User: How does this 78-residue minibinder sit on its target, a DUF3572 domain-containing protein from Alphaproteobacteria?

Target: MIREGKRPVGSGKDAETIGIDALSFLAGNGELLTRFLDLTGLTIEQLRTEATKPAFFVGLLDFILGHEPTLMDFANAAELDPAEVALARERLANRQSAT

Starting binder: SREKVERVIALGEAILKEFEPDMDPRDPDFEEEFERLKRKLLRKVREGDEEGVKRGLREVLALLAVIRRIFLRKRAQQ

Predicted starting complex, target first:
């Protein structure tokens, strides 16, 4: 049916803010955070440095996007459309390439 | 936003309190580091430095991720 009218303007959040929201979501869920960090192979020292870079957040959003239940939980918690998460990932990846 | 900063700070305080019994003298002083990053973050909020707030949030959240990883691994080994 129609859900028209207009997409929630909260989608005006920039991609970096969505990435921060994603990290906050995982920080509140130790099992997911541990799985993400194990998949990346990052050391503790590297994590501090990498978390200042867009590439870290691209990987984080890919992790969320790659598991639909996690994506849906995150989107609900952040009040985002799941498609906005994918857009944020692409925008962060493009910023990484453009610099 | 100020509300997000307050939530991240509350999350950090809760994580530090949860894992305080698991800390020992050989661990980095996570409470001191959290307080330092918290002060920097709050200063950026007062200054209206939106980019500084985003960086501060990333730094705090990265520290919290480190803390949780360390201590969840310690618990799994017990």
């Amino acid at each position: 049916m129609i859900r028209e009218g207009k997409r929630p303007v909260g989608s005006g959040k920039d991609a970096e803010t969505i990435g921060i929201d994603a990290l906050s979501f995982l920080a509140g869920n130790g099992e997911l955070l541990t799985r993400f960090l194990d998949l990346t192979g990052l050391t503790i020292e590297q994590l501090r440095t990498e978390a200042t870079k867009p590439a870290f957040f691209v990987g984080l959003l890919d992790f969320i996007l790659g598991h639909e239940p996690t994506l849906m939980d995150f989107a609900n918690a952040a009040e985002l459309d799941p498609a906005e998460v994918a857009l944020a990932r692409e925008r962060l990846a493009n910023r990484q390439s453009a610099t | 936003s100020r509300e997000k900063v307050e939530r991240v700070i509350a999350l950090g305080e809760a994580i530090l309190k949860e894992f305080e019994p698991d800390m020992d003298p050989r661990d980095p002083d996570f409470e001191e580091e959290f307080e330092r990053l918290k002060r920097k973050l709050l200063r950026k909020v007062r200054e209206g430095d939106e980019e500084g707030v985003k960086r501060g949030l990333r730094e705090v959240l990265a520290l919290l991720a480190v803390i949780r990883r360390i201590f969840l691994r310690k618990r799994a080994q017990q």

Model: It sits mainly through helix 3. Near that helix's start, binder Lys54 and Arg58 form salt bridges with target Asp14 and Glu16, respectively, and join binder Leu57 around target Ile20. Further along, binder Leu61 lies against target Leu23 and Ser24, and binder Val66 against target Ile44 and Leu47. From helix 1, binder Lys4 reaches target Asp21.

All structures and binding changes here are computed, not measured in a lab.

User: Taking that design as the baseline, would the binder bind better or worse after p.Lys54Tyr?

Model: Worse, the prediction says. Lysine pairs with target Asp14 and rests on target Ile20. Tyrosine has no charge to sustain the pairing, a plausible cause, though the variant cannot be placed reliably.

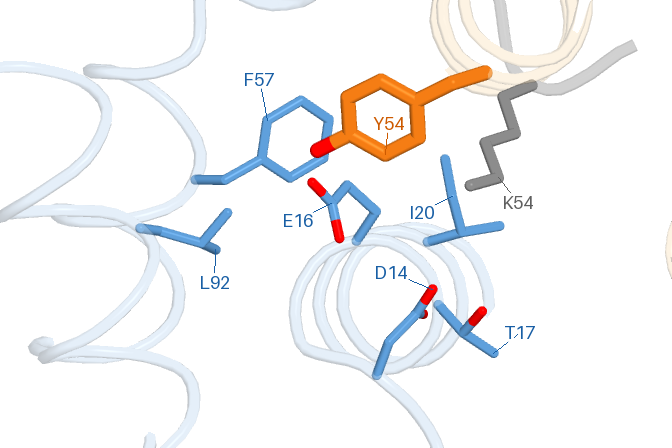
Binder p.Lys54Tyr, old side chain gray and new orange, near target Asp14, Glu16 and Ile20 in blue. Throughout, dashed lines are the polar contacts of just the one model drawn; some don't hold up in repeat predictions, and the text doesn't count them.

User: Should p.Lys54Met go into affinity maturation?

Model: No, it is predicted to undermine binding. Its contacts are uncertain, but methionine keeps much of lysine's reach, suggesting that a long side chain without the charge is insufficient.

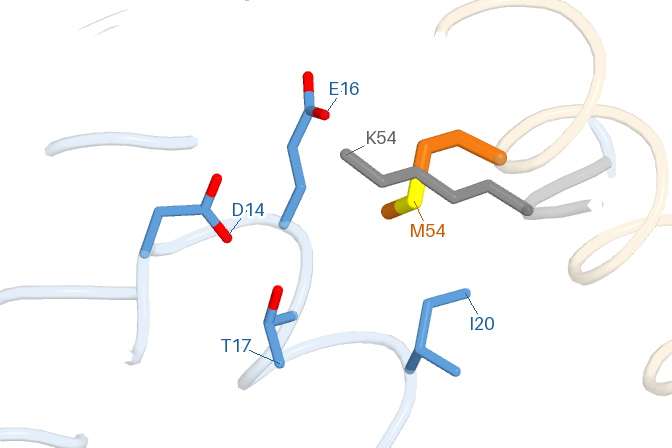
Binder p.Lys54Met near target Asp14, Glu16 and Ile20.

User: Would you expect p.Lys54Asn with p.Arg68Met to loosen the hold?

Model: Yes, the modelled hold loosens. The pair removes the charge facing target Asp14 and the arginine that hydrogen-bonds to target Ala27's backbone. No dependable arrangement emerges, and this step alone cannot divide the blame.

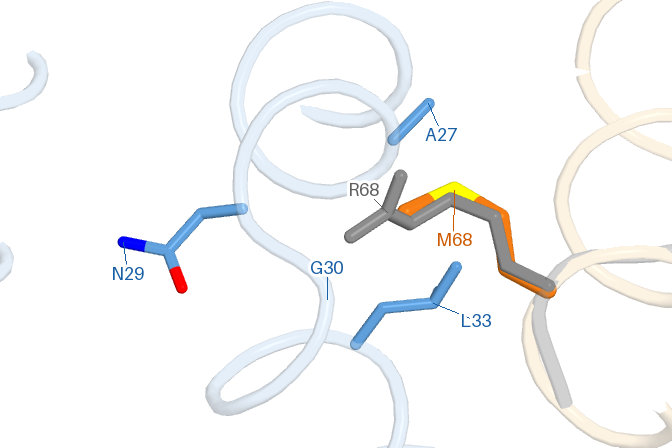
Binder p.Arg68Met, overlaid on the baseline pose, near target Ala27 and Leu33.

User: Characterise the binding outcome of p.Leu57Phe with p.Arg58His.

Model: Predicted binding is impaired. Both original residues touch target Ile20, and the arginine also meets target Glu16 and Phe57. Two rigid rings may fit this patch poorly, and histidine is mostly uncharged, but their placement is unresolved.

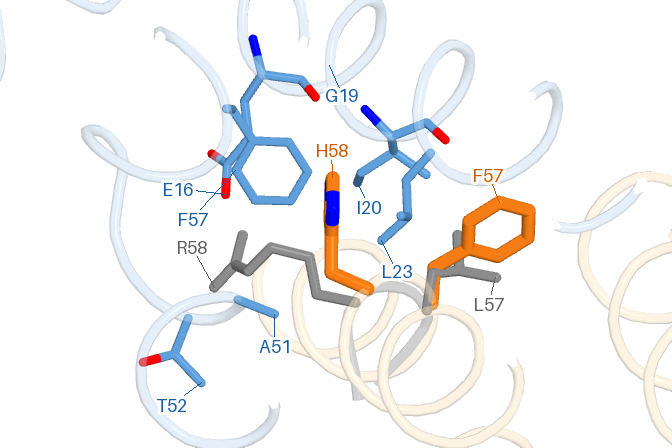
Binder p.Leu57Phe and p.Arg58His, overlaid on the baseline pose, near target Glu16, Ile20 and Phe57.

User: Does p.Lys54Asn with p.Arg58Asn give the target a stronger partner than the baseline?

Model: No, a weaker one is predicted. Short, neutral asparagines cannot reproduce the salt bridges to target Asp14 and Glu16. That may explain it, although there is no trustworthy structure to check.

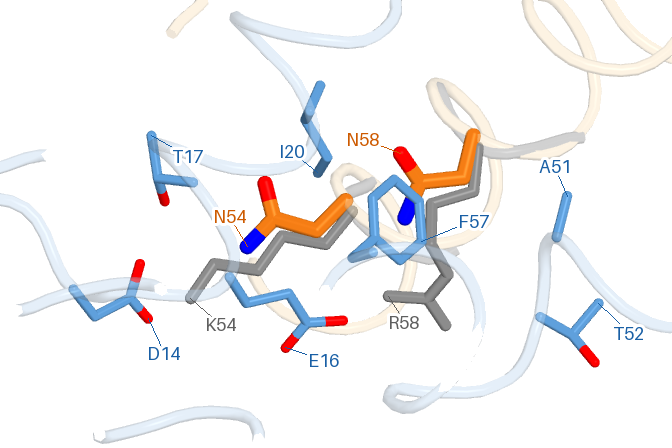
Binder p.Lys54Asn and p.Arg58Asn, overlaid on the baseline pose, near target Asp14, Glu16 and Ile20.

User: p.Arg69His with p.Ile70Met: keep or toss?

Model: Keep; predicted binding improves greatly, and both enter the baseline. Binder Arg69 touches target Leu37 and pairs with target Asp38. Histidine gives up the salt bridge but nestles among target Leu33, Leu37 and Ile44. Methionine only grazes target Ile44, where isoleucine sits against it. A better fit of histidine to this nonpolar patch seems plausible, but neither substitution is isolated.

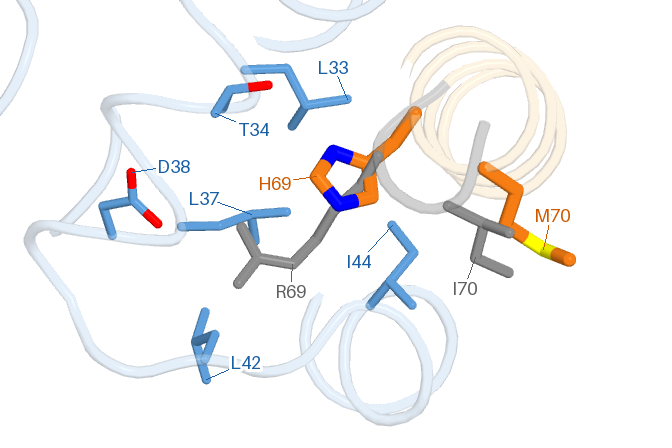
Binder p.Arg69His and p.Ile70Met near target Leu33, Leu37, Asp38 and Ile44.

User: Is binding better or worse after p.Lys4Tyr?

Model: Worse, as modelled. Tyrosine touches target Ile20 and hydrogen-bonds to both the side chain and backbone of target Asp21, while binder Arg68 gains contact with target Gly28. These additions apparently fail to repay the loss of lysine's salt bridge to target Asp21.

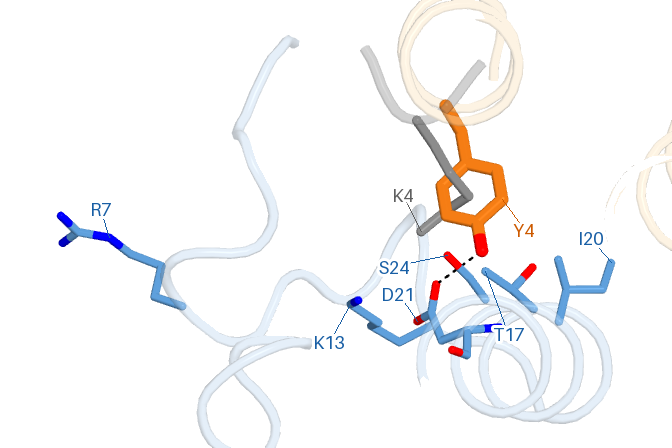
Binder p.Lys4Tyr near target Lys13, Ile20 and Asp21.

User: Should p.Lys4Gln with p.Leu72Phe go forward for maturation?

Model: No, the pair is expected to undermine binding severely. Glutamine reduces the salt bridge with target Asp21 to a hydrogen bond, and phenylalanine meets target Thr34 where leucine meets target Gly30. Either change could contribute.

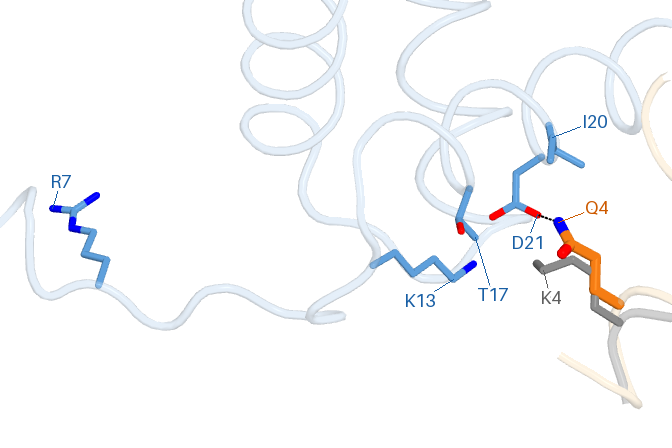
Binder p.Lys4Gln near target Lys13 and Asp21.

User: Would p.Val66Leu loosen the binder's grip?

Model: Yes, the predicted grip loosens sharply. Valine fits against target Ile44, Leu47 and Arg48. Leucine loses target Leu47, although binder Met70 settles closer to target Ile44. Both side chains are hydrophobic, so valine's compact shape probably matters.

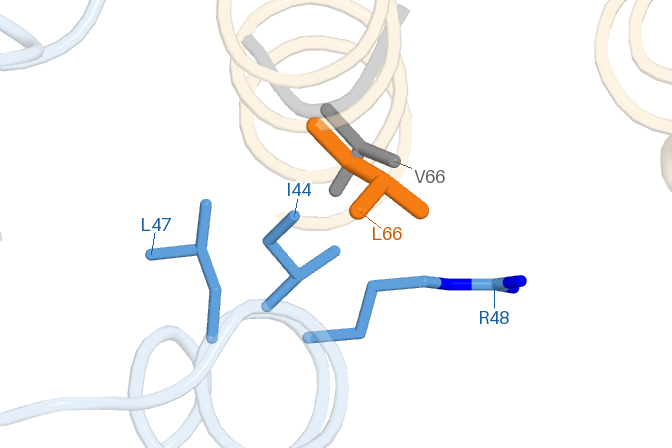
Binder p.Val66Leu near target Ile44, Leu47 and Arg48.

User: How would you characterise p.Ile15Glu with p.Leu61Phe?

Model: Computed binding is heavily impaired. In helix 1, binder Ile15 brushes target Ala27, whereas glutamate finds no lasting partner. Phenylalanine keeps leucine's contacts and adds target Ile20, but binder Leu57, Val66 and His69 lose target Ile20, Leu47 and Leu37, respectively. The ring may displace helix 3, though glutamate could share the blame.

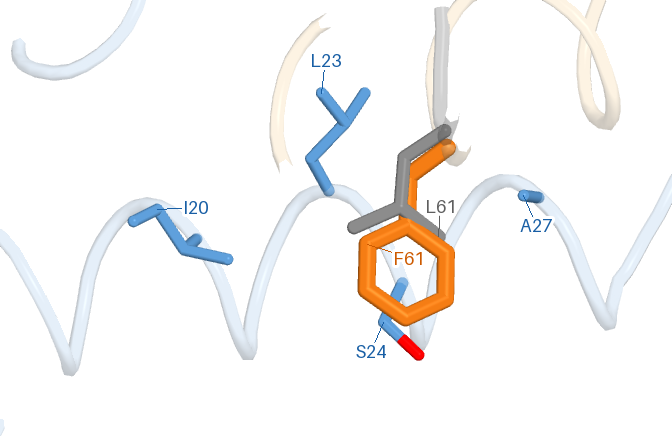
Binder p.Leu61Phe near target Ile20, Leu23 and Ser24.

User: Does p.Lys4Arg make a stronger partner than the baseline?

Model: Yes, a stronger one is predicted, and it becomes the baseline. Like lysine, arginine pairs with target Asp21 while lying near the positive target Lys13. Elsewhere, binder Leu63 gains target Arg48 and binder Arg68 gains target Leu33, while binder Lys54 loses some packing against target Glu16. Subtle repositioning may help, but the local contacts do not explain the gain.

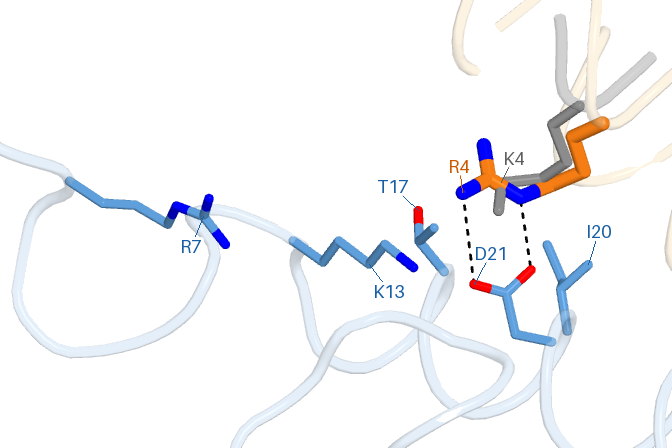
Binder p.Lys4Arg near target Lys13 and Asp21.

User: Keep or toss p.Leu11Ile with p.Lys54Glu?

Model: Toss; predicted binding is far worse. Binder Leu11 touches target Ala27, and binder Lys54 pairs with both target Asp14 and Glu16 in this baseline. Glutamate would probably repel those acids, though the variant's geometry is uncertain and isoleucine's share is unknown.

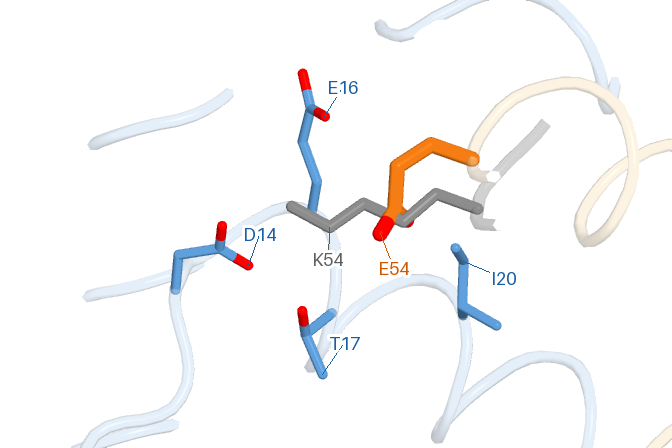
Binder p.Lys54Glu near target Asp14 and Glu16.

User: Would it bind better or worse with p.Arg68Lys and p.Met70Tyr?

Model: Neither; binding is expected to be similar, so the baseline stays. Lysine preserves arginine's hydrogen bond to target Ala27's backbone and its contacts with target Gly30 and Leu33. Tyrosine, like methionine, leans on target Ile44.

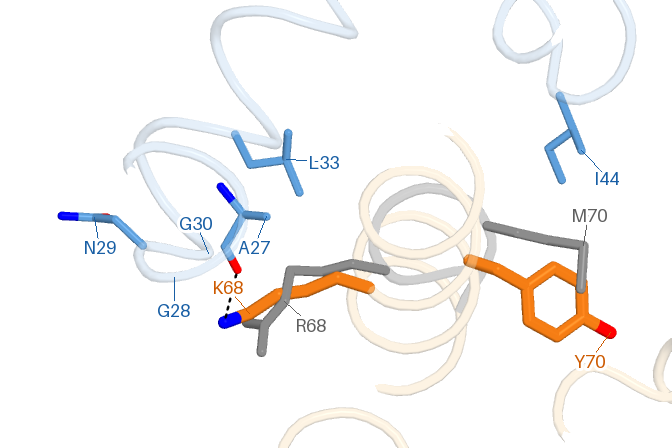
Binder p.Arg68Lys and p.Met70Tyr near target Ala27, Gly30, Leu33 and Ile44.

User: Does p.Arg68Trp belong in affinity maturation?

Model: No, it badly undermines predicted binding. Arginine lies along target Ala27, Gly30 and Leu33. A broad, rigid tryptophan may not fit so close to the target's backbone, though no convincing placement is available to show this.

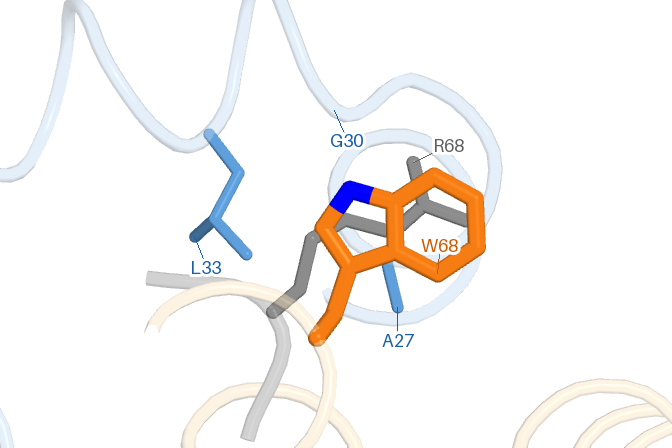
Binder p.Arg68Trp near target Ala27, Gly30 and Leu33.

User: Would you expect p.Lys54Asn alone to loosen the hold?

Model: Yes, the computed hold is much looser. Asparagine still touches target Ile20 and hydrogen-bonds to target Glu16, but lysine's salt bridges disappear. Binder Arg58 picks up a bridge to target Glu16 while leaving target Ile20, and binder Leu11 and Leu63 lose target Ala27 and Arg48, respectively. A neutral hydrogen bond seems a poor replacement for the charge.

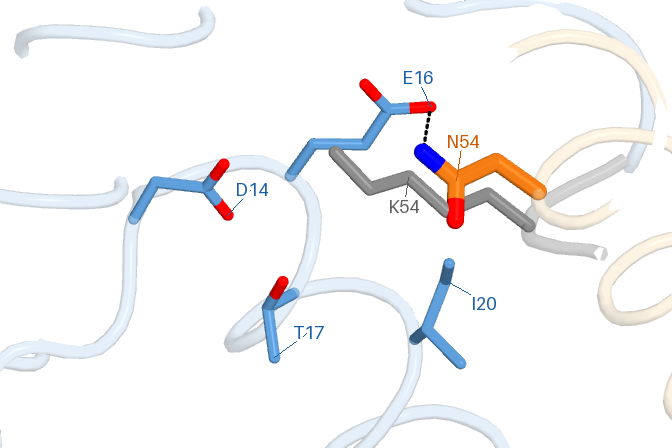
Binder p.Lys54Asn near target Asp14, Glu16 and Ile20.

User: Characterise the outcome of p.Leu61Met with p.His69Tyr.

Model: Predicted binding is greatly impaired. Leucine covers target Ile20, Leu23 and Ser24, and histidine meets target Leu37 and Ile44. Methionine may fit less snugly, or tyrosine may crowd its site; the modelled complex is too uncertain to tell.

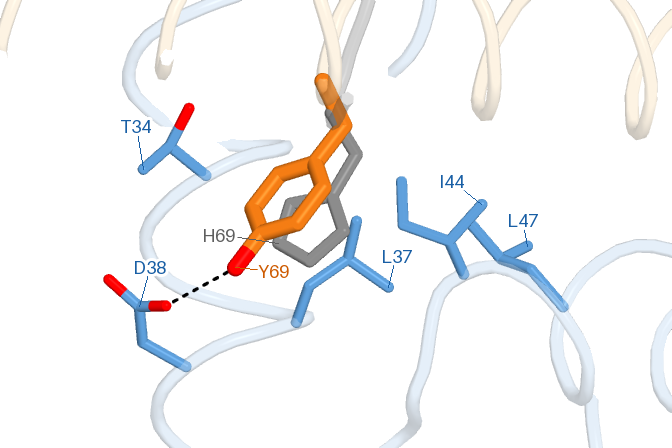
Binder p.His69Tyr near target Leu37, Asp38 and Ile44.

User: Does the target get a stronger partner from p.Glu33Met with p.Arg68Asp?

Model: No, a far weaker one is expected. Methionine cannot keep the salt bridge from binder Glu33, in helix 2, to target Arg48. Aspartate cannot donate arginine's hydrogen bond to target Ala27 and offers less surface to target Leu33. Either loss could matter, and the new contacts are unknown.

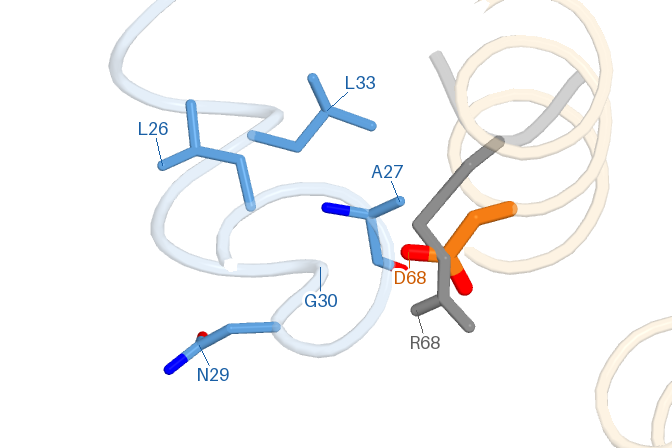
Binder p.Arg68Asp near target Ala27, Gly30 and Leu33.

User: p.His69Ala: keep or toss, binding-wise?

Model: Keep; modelled binding improves, and alanine joins the baseline. Histidine touches target Leu37 and Ile44, whereas alanine touches target Leu33 and Ile44. Binder Arg73 also reaches target Ile44, although binder Leu11 and Leu63 let go of target Ala27 and Arg48. The small side chain may let this end of helix 3 sit closer.

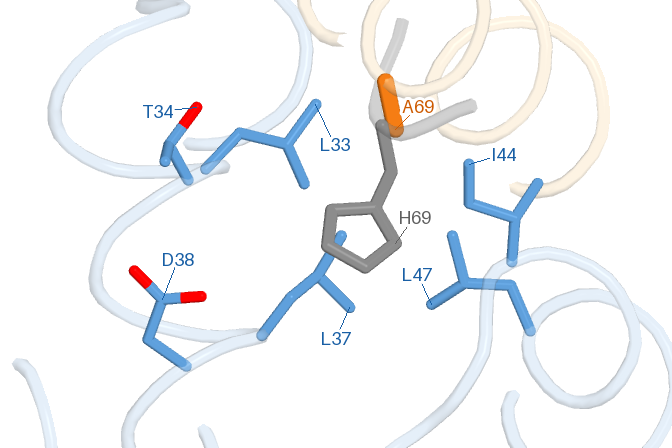
Binder p.His69Ala near target Leu33, Leu37 and Ile44.

User: Better or worse after p.Arg68Met alone?

Model: Neither; predicted binding is about the same, and the baseline retains arginine. Methionine loses the hydrogen bond to target Ala27 but keeps target Gly30 and Leu33 and adds target Gly28. A long, flexible side chain therefore seems more important here than the charge or hydrogen bond.

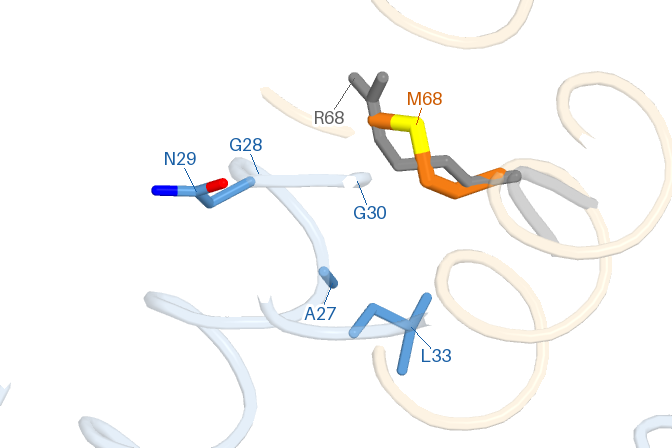
Binder p.Arg68Met near target Ala27, Gly28, Gly30 and Leu33.

User: Which design ranks best overall?

Model: The one carrying p.Lys4Arg, p.Arg69Ala and p.Ile70Met relative to the start. Its predicted binding is far better than the starting design's, and its interface is modelled with confidence.

Final binder: SRERVERVIALGEAILKEFEPDMDPRDPDFEEEFERLKRKLLRKVREGDEEGVKRGLREVLALLAVIRAMFLRKRAQQ

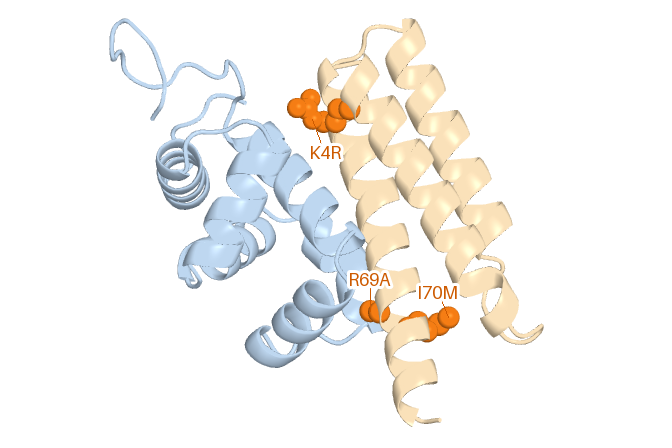
The final complex, target pale blue and binder pale orange, with the substituted binder residues Arg4, Ala69 and Met70 as orange spheres.

User: What does this target want from a binder?

Model: The predictions favor a closely fitting, largely hydrophobic helix face, supported by positive charges. Binder position 54 prefers lysine beside target Asp14 and Glu16, and binder position 4 does best with arginine facing target Asp21.

Along helix 3, they favor retaining binder Leu57, Arg58 and Leu61 around target Ile20, though these are changed only in paired steps, and compact Val66 against target Ile44, Leu47 and Arg48. Binder position 68 suits a long, flexible side chain over target Gly30 and Leu33, while position 69 does best with small alanine. Binder position 70 appears more tolerant.

They argue against neutral or acidic replacements at binder position 54, losing the charge at 4, and extra bulk such as leucine at 66 or tryptophan at 68. Added contacts alone do not ensure better predicted binding; charge and shape appear to count for more.